Engineer: The target is a putative restriction endonuclease domain-containing protein from Synechococcaceae, and the binder is a 63-residue minibinder.

Target sequence: MTLAARLDPYIRRYTFEEFHRLIESGQIEEPNQLELIDGLLVQKMTKGERHAAYCSRLYRLLVGLVQEQAIVRTQDPVQLPPNHEPEPDFAIVRFQQDEYRSRHPQPEDIYLIIEVADSSLTYDREVKLGLYAKAGIPNYWILNLQENCLETYSLPTGSGVYQKREAYTPEEKVGIPGIRAGELSLDQVFSIG

Starting binder: MTREEKIKRIREMLKELKKSDEYGVVDNYKPIDPDLDLDDWTDEEVEELLDLVKIVYYFNLSR

Where does the binder sit?

Analyst: Its long loop runs along the target's N-terminal region, while its second helix lies across strand residues and reaches the target helix carrying Y123. All structures and outcomes here are computed predictions rather than measurements, so real binding may differ.

Engineer: Binder L52, in the second helix, packs against target I11, R13 and L40. What does L52R do?

Analyst: Predicted affinity falls. The arginine forms a salt bridge with target D8 and a hydrogen bond to the backbone of target I11, but it leaves target L40 and sits near the positive target R13. Repulsion and poorer nonpolar packing probably outweigh the new bonds. The starting binder remains the working design.

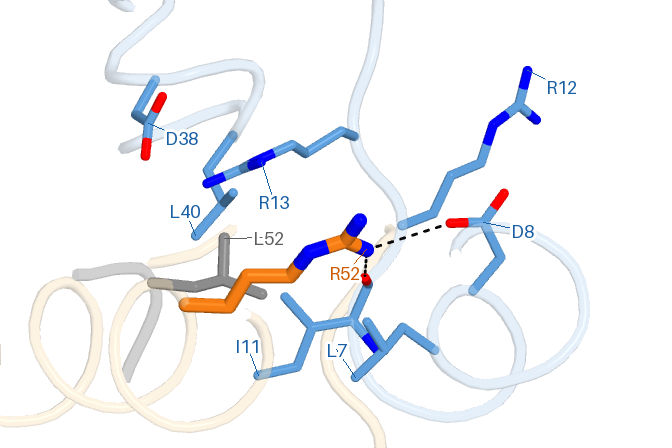
L52R near target D8, I11, R13 and L40, with the old side chain gray, the new one orange and target residues blue. Throughout, dashed lines are the polar contacts of just the one model drawn; the text goes by what most predictions agree on, which may be fewer bonds.

Engineer: What about V26N/L52W/V56N/F59L? Besides L52, this replaces binder V26 and V56, which graze target L41 and L40 respectively, and F59, which rests on target V42, Q43, M45 and Y123.

Analyst: It is predicted to be strongly deleterious, and the mutant cannot be placed reliably on the target. Tryptophan may crowd the interface while the asparagines remove nonpolar surface, but no single change can be blamed.

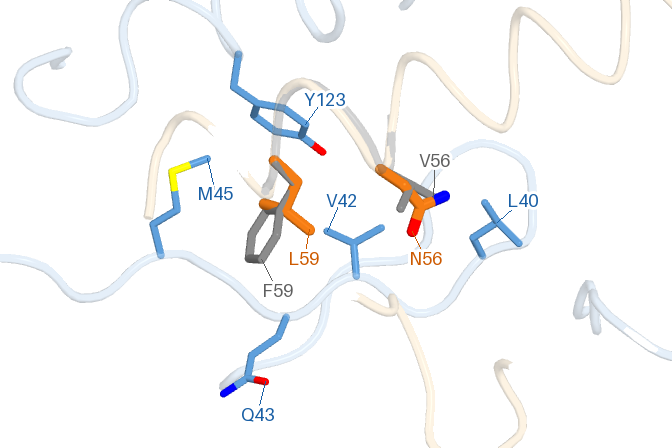
F59L and V56N with target L40, V42, Q43, M45 and Y123.

Engineer: In the binder's loop, W41 lies against target L3 and R6. How does W41F fare?

Analyst: It is predicted to be neutral and is not kept. Phenylalanine reaches the same residues, so a smaller ring seems adequate in this setting.

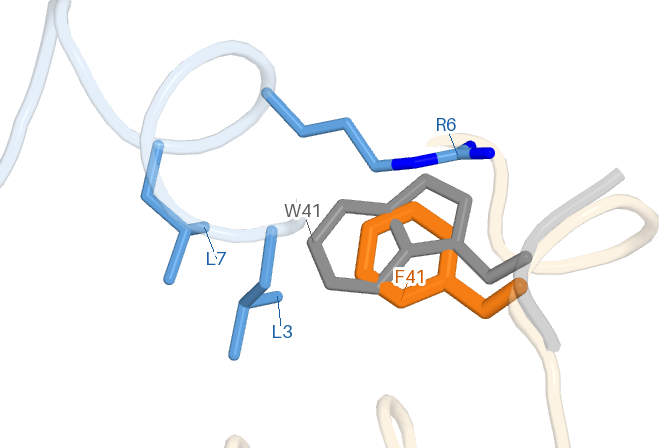
W41F beside target L3, R6 and L7.

Engineer: And Y58H? That tyrosine, on the binder's second helix, touches target T122, Y123, E126 and V127.

Analyst: Predicted affinity drops. Histidine keeps the same neighbors, so the contacts do not explain the loss. Perhaps its smaller, more polar ring covers the target helix less well.

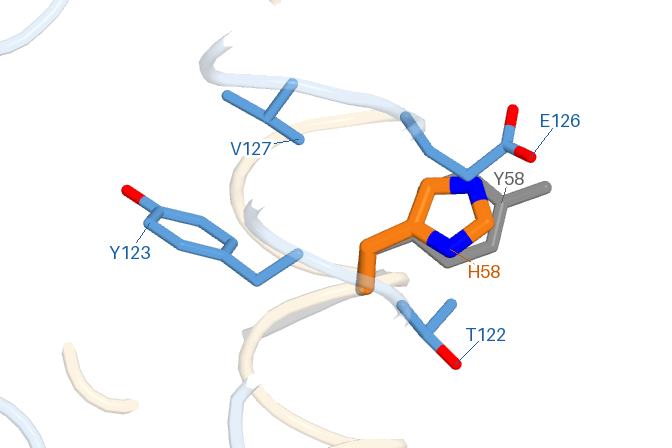
Y58H against target T122, Y123, E126 and V127.

Engineer: V26G/D27G/W41F/F59H revisits binder V26, W41 and F59, and replaces D27, which hydrogen-bonds to target Y14. What happens?

Analyst: Predicted affinity is about the same, so the working design stands. G27 loses the bond, while H59 packs against target V42, M45 and Y123 and hydrogen-bonds to the backbone of target Q43. Gains and losses may cancel.

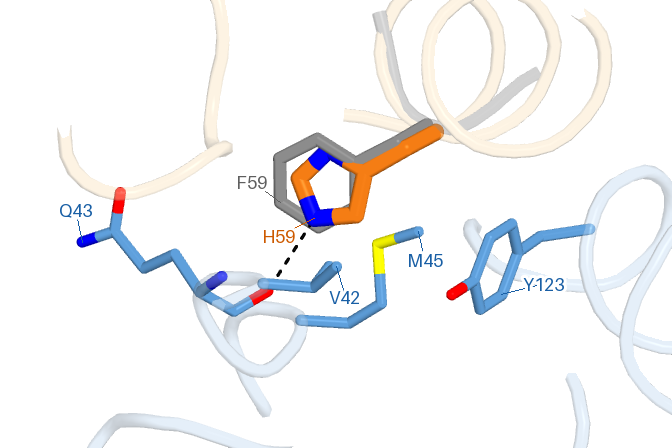
F59H among target V42, Q43, M45 and Y123.

Engineer: Consider V25Y/K30Y/E48K/I55L. Binder V25 brushes target L41 and V42, K30 pairs backbones with target Y10, E48 touches target L3, and I55 sits among target I37, D38, L40 and V127.

Analyst: Predicted affinity falls sharply, with no dependable bound arrangement. Leucine might fit poorly where the beta-branched isoleucine sat, or K48 might be repelled by nearby target arginines, but these effects cannot be separated.

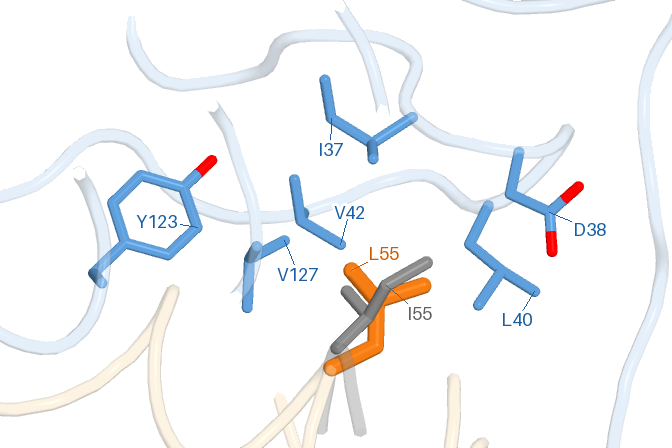
I55L with target I37, D38, L40 and V127.

Engineer: What about E48V alone, replacing the helix glutamate that touches target L3?

Analyst: It is predicted to be beneficial, and this mutant becomes the working design. Valine still touches target L3, while binder L52 gains contact with target L7 and binder L36 with target Y10. A nonpolar side chain probably suits the neighboring leucine better than a carboxylate, which prefers water.

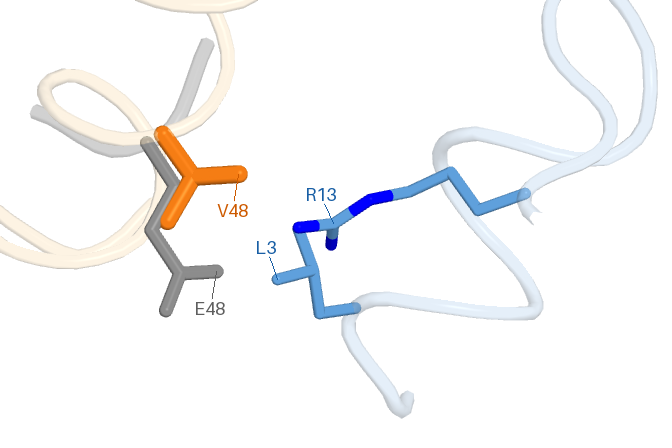
E48V beside target L3 and R13.

Engineer: How does N28I/K30E/L36A/D40N compare? Binder N28 now hydrogen-bonds to the backbone of target R12, K30 and L36 touch target Y10, and D40 forms a salt bridge with target R6.

Analyst: Predicted affinity falls. The backbone bonds to target R12 and Y10 disappear, as do the salt bridge and the packing from position 36. The loop seems to loosen, though each change's share is unknown.

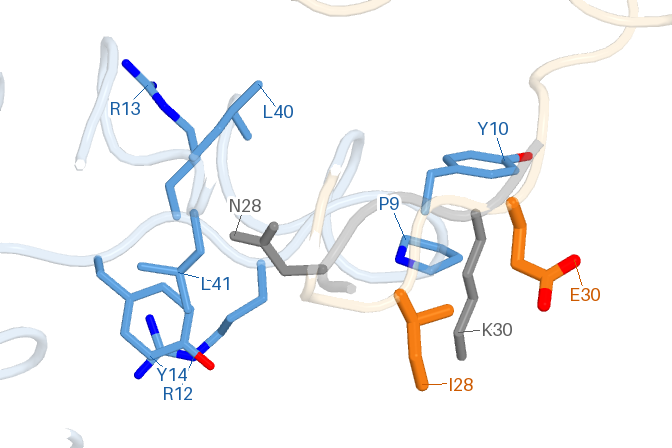
N28I and K30E near target P9, Y10, R12 and Y14.

Engineer: Binder G24, in the loop, only skims target Q43. What comes of G24P?

Analyst: It is predicted to be neutral and is set aside. P24 gains a backbone hydrogen bond with target Q43, and binder V26 reaches target L34. Proline may restrain the loop, but extra contacts need not bring a net gain.

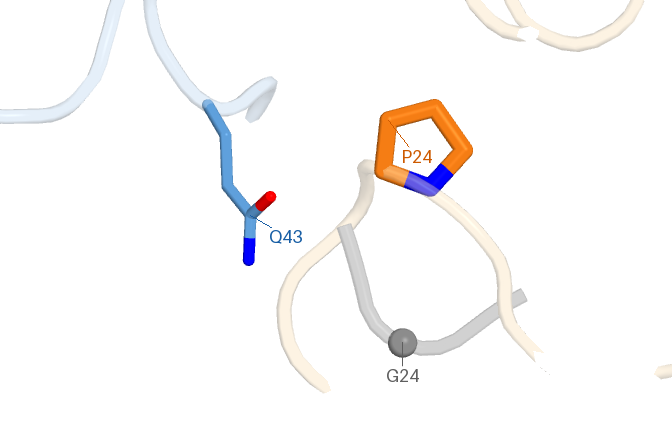
G24P beside target Q43, with the old binder laid onto the new pose.

Engineer: What does W41F do in this working design, where the tryptophan touches target R6 and L7?

Analyst: Here it is predicted to be deleterious. The ring trades target L7 for L3, binder L52 also loses target L7, and binder D40 loses its salt bridge. Since the same change was neutral earlier, tryptophan may matter more once the packing around target L7 has formed.

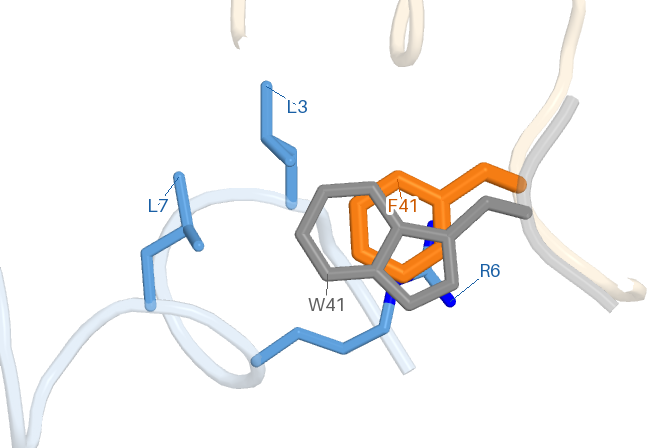
W41F with target L3, R6 and L7.

Engineer: And I32L, where the binder's loop leans on target Y10?

Analyst: Predicted affinity holds steady, and isoleucine stays. Leucine maintains the contact, although binder L36 loses its own with target Y10. Similar size and chemistry appear sufficient here.

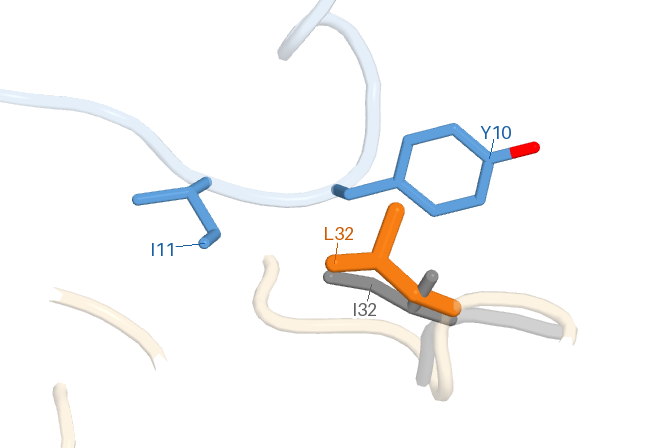
I32L beside target Y10 and I11.

Engineer: Take E22K/G24P/Y29F/F59H. Binder E22 has no lasting contact, G24 skims target Q43, Y29 rests on target I11, and F59 occupies the patch around target V42 and Y123.

Analyst: Predicted affinity rises, and all four changes join the working design. P24 and H59 both hydrogen-bond to the backbone of target Q43, F29 touches target L40 as well as I11, and K22 makes no steady contact. Satisfying that strand's backbone while extending nonpolar packing may help. Still, G24P was neutral alone and F59H appeared in a neutral mutant, so no single change earns the credit.

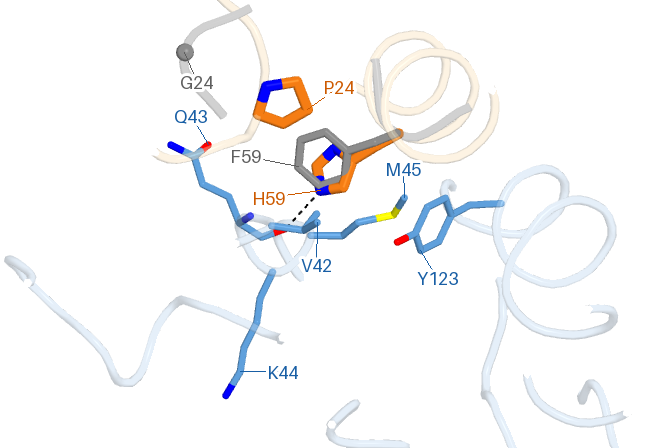
F59H and G24P around target V42, Q43, M45 and Y123.

Engineer: What about N28D/F29R/E45K/Y58E? Binder N28 bonds to the backbone of target R12, F29 covers target I11 and L40, E45 forms a salt bridge with target R6, and Y58 lies along the target helix at Y123.

Analyst: The fall in predicted affinity is large, and no trustworthy complex emerges. Plausibly, charged residues cannot replace the aromatic packing, and K45 turns attraction to target R6 into repulsion.

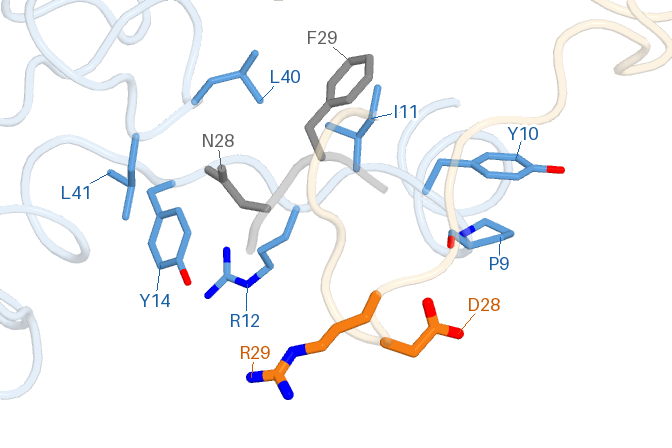
N28D and F29R near target I11, R12, Y14 and L40, with the mutant laid onto the earlier design's pose.

Engineer: V48E restores the binder's original glutamate where valine touches target L3. What follows?

Analyst: The reversal is predicted to be deleterious. Glutamate still touches target L3, but binder L36 and L52 lose target Y10 and L7 respectively. Those are the contacts that arrived with valine, suggesting that it helps the surrounding packing settle.

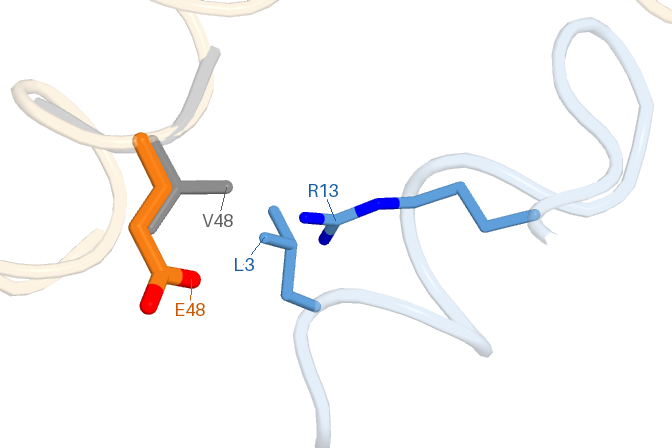
V48E beside target L3 and R13.

Engineer: How about L36Y/D40N/L52Y/Y58F? Binder L36 touches target Y10, D40 pairs with target R6, L52 nestles among target L7, I11, R13, D38 and L40, and Y58 covers target T122 and its helix neighbors.

Analyst: Predicted affinity falls steeply. Y52 keeps its neighbors and adds a hydrogen bond to the backbone of target D38, but N40 loses the salt bridge and F58 loses target T122. Binder V26 and F29 also lose packing against target L41 and L40. A bulky ring at 52 may shift the interface, though the other changes could contribute.

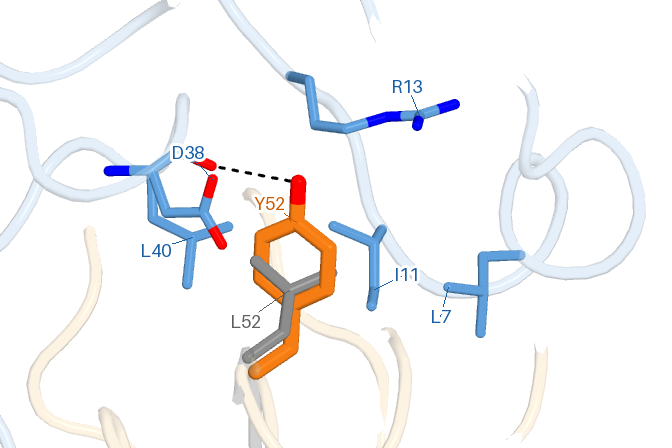
L52Y among target L7, I11, R13, D38 and L40.

Engineer: And I32L in the present working design, with the isoleucine still against target Y10?

Analyst: This time predicted affinity falls. Leucine keeps that contact and binder L36 again loses it, but now binder N28 and F29 also lose target L40, and binder D51 approaches the like-charged target D38. A change tolerated earlier may disturb the loop as it now packs.

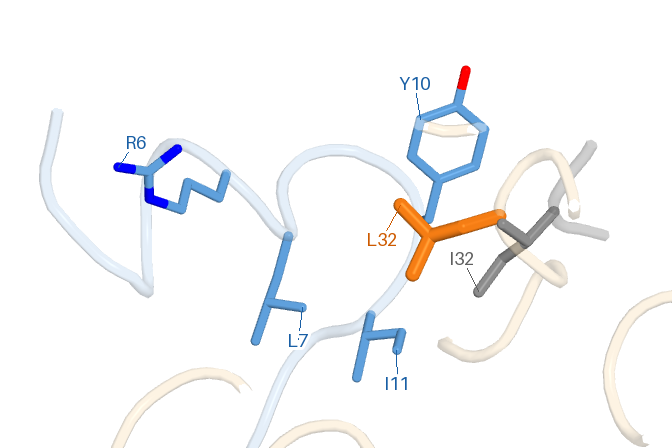
I32L with target R6, L7, Y10 and I11.

Engineer: Which design comes out best overall?

Analyst: The one carrying E22K/G24P/Y29F/E48V/F59H. It has higher predicted affinity than the start and a confidently modelled interface.

Final binder: MTREEKIKRIREMLKELKKSDKYPVVDNFKPIDPDLDLDDWTDEEVEVLLDLVKIVYYHNLSR

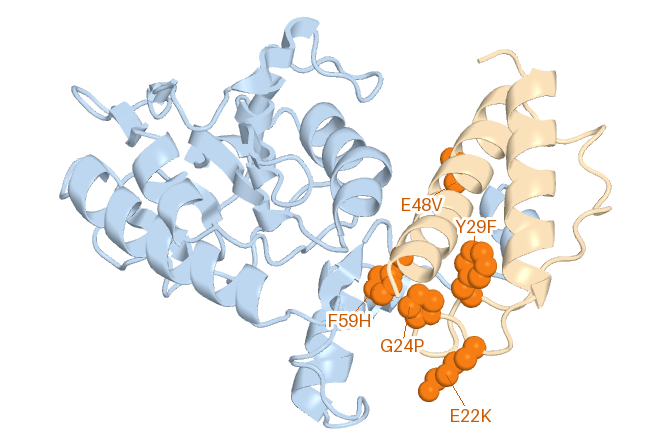
The whole final complex, with the target pale blue, the binder pale orange and side chains that differ from the start as orange spheres.

Engineer: What does this target want from a binder?

Analyst: Along the binder's second helix, the predictions favor valine over glutamate at 48, leucine at 52 and tyrosine at 58, each supported by single changes. Isoleucine at 55 and a ring at 59, with histidine able to bond to the backbone of target Q43, are supported only by combined changes.

In the binder's loop, they favor backbone pairing with the target through P24, V26, N28 and K30, alongside nonpolar packing from F29, I32, L36 and W41. Acidic residues at binder positions 40 and 45 complement target R6.

They disfavor arginine at 52 and, less certainly, large rings there or charges at 29 and 58. Even conservative changes at 32 and 41 can lower predicted affinity, depending on the surrounding sequence.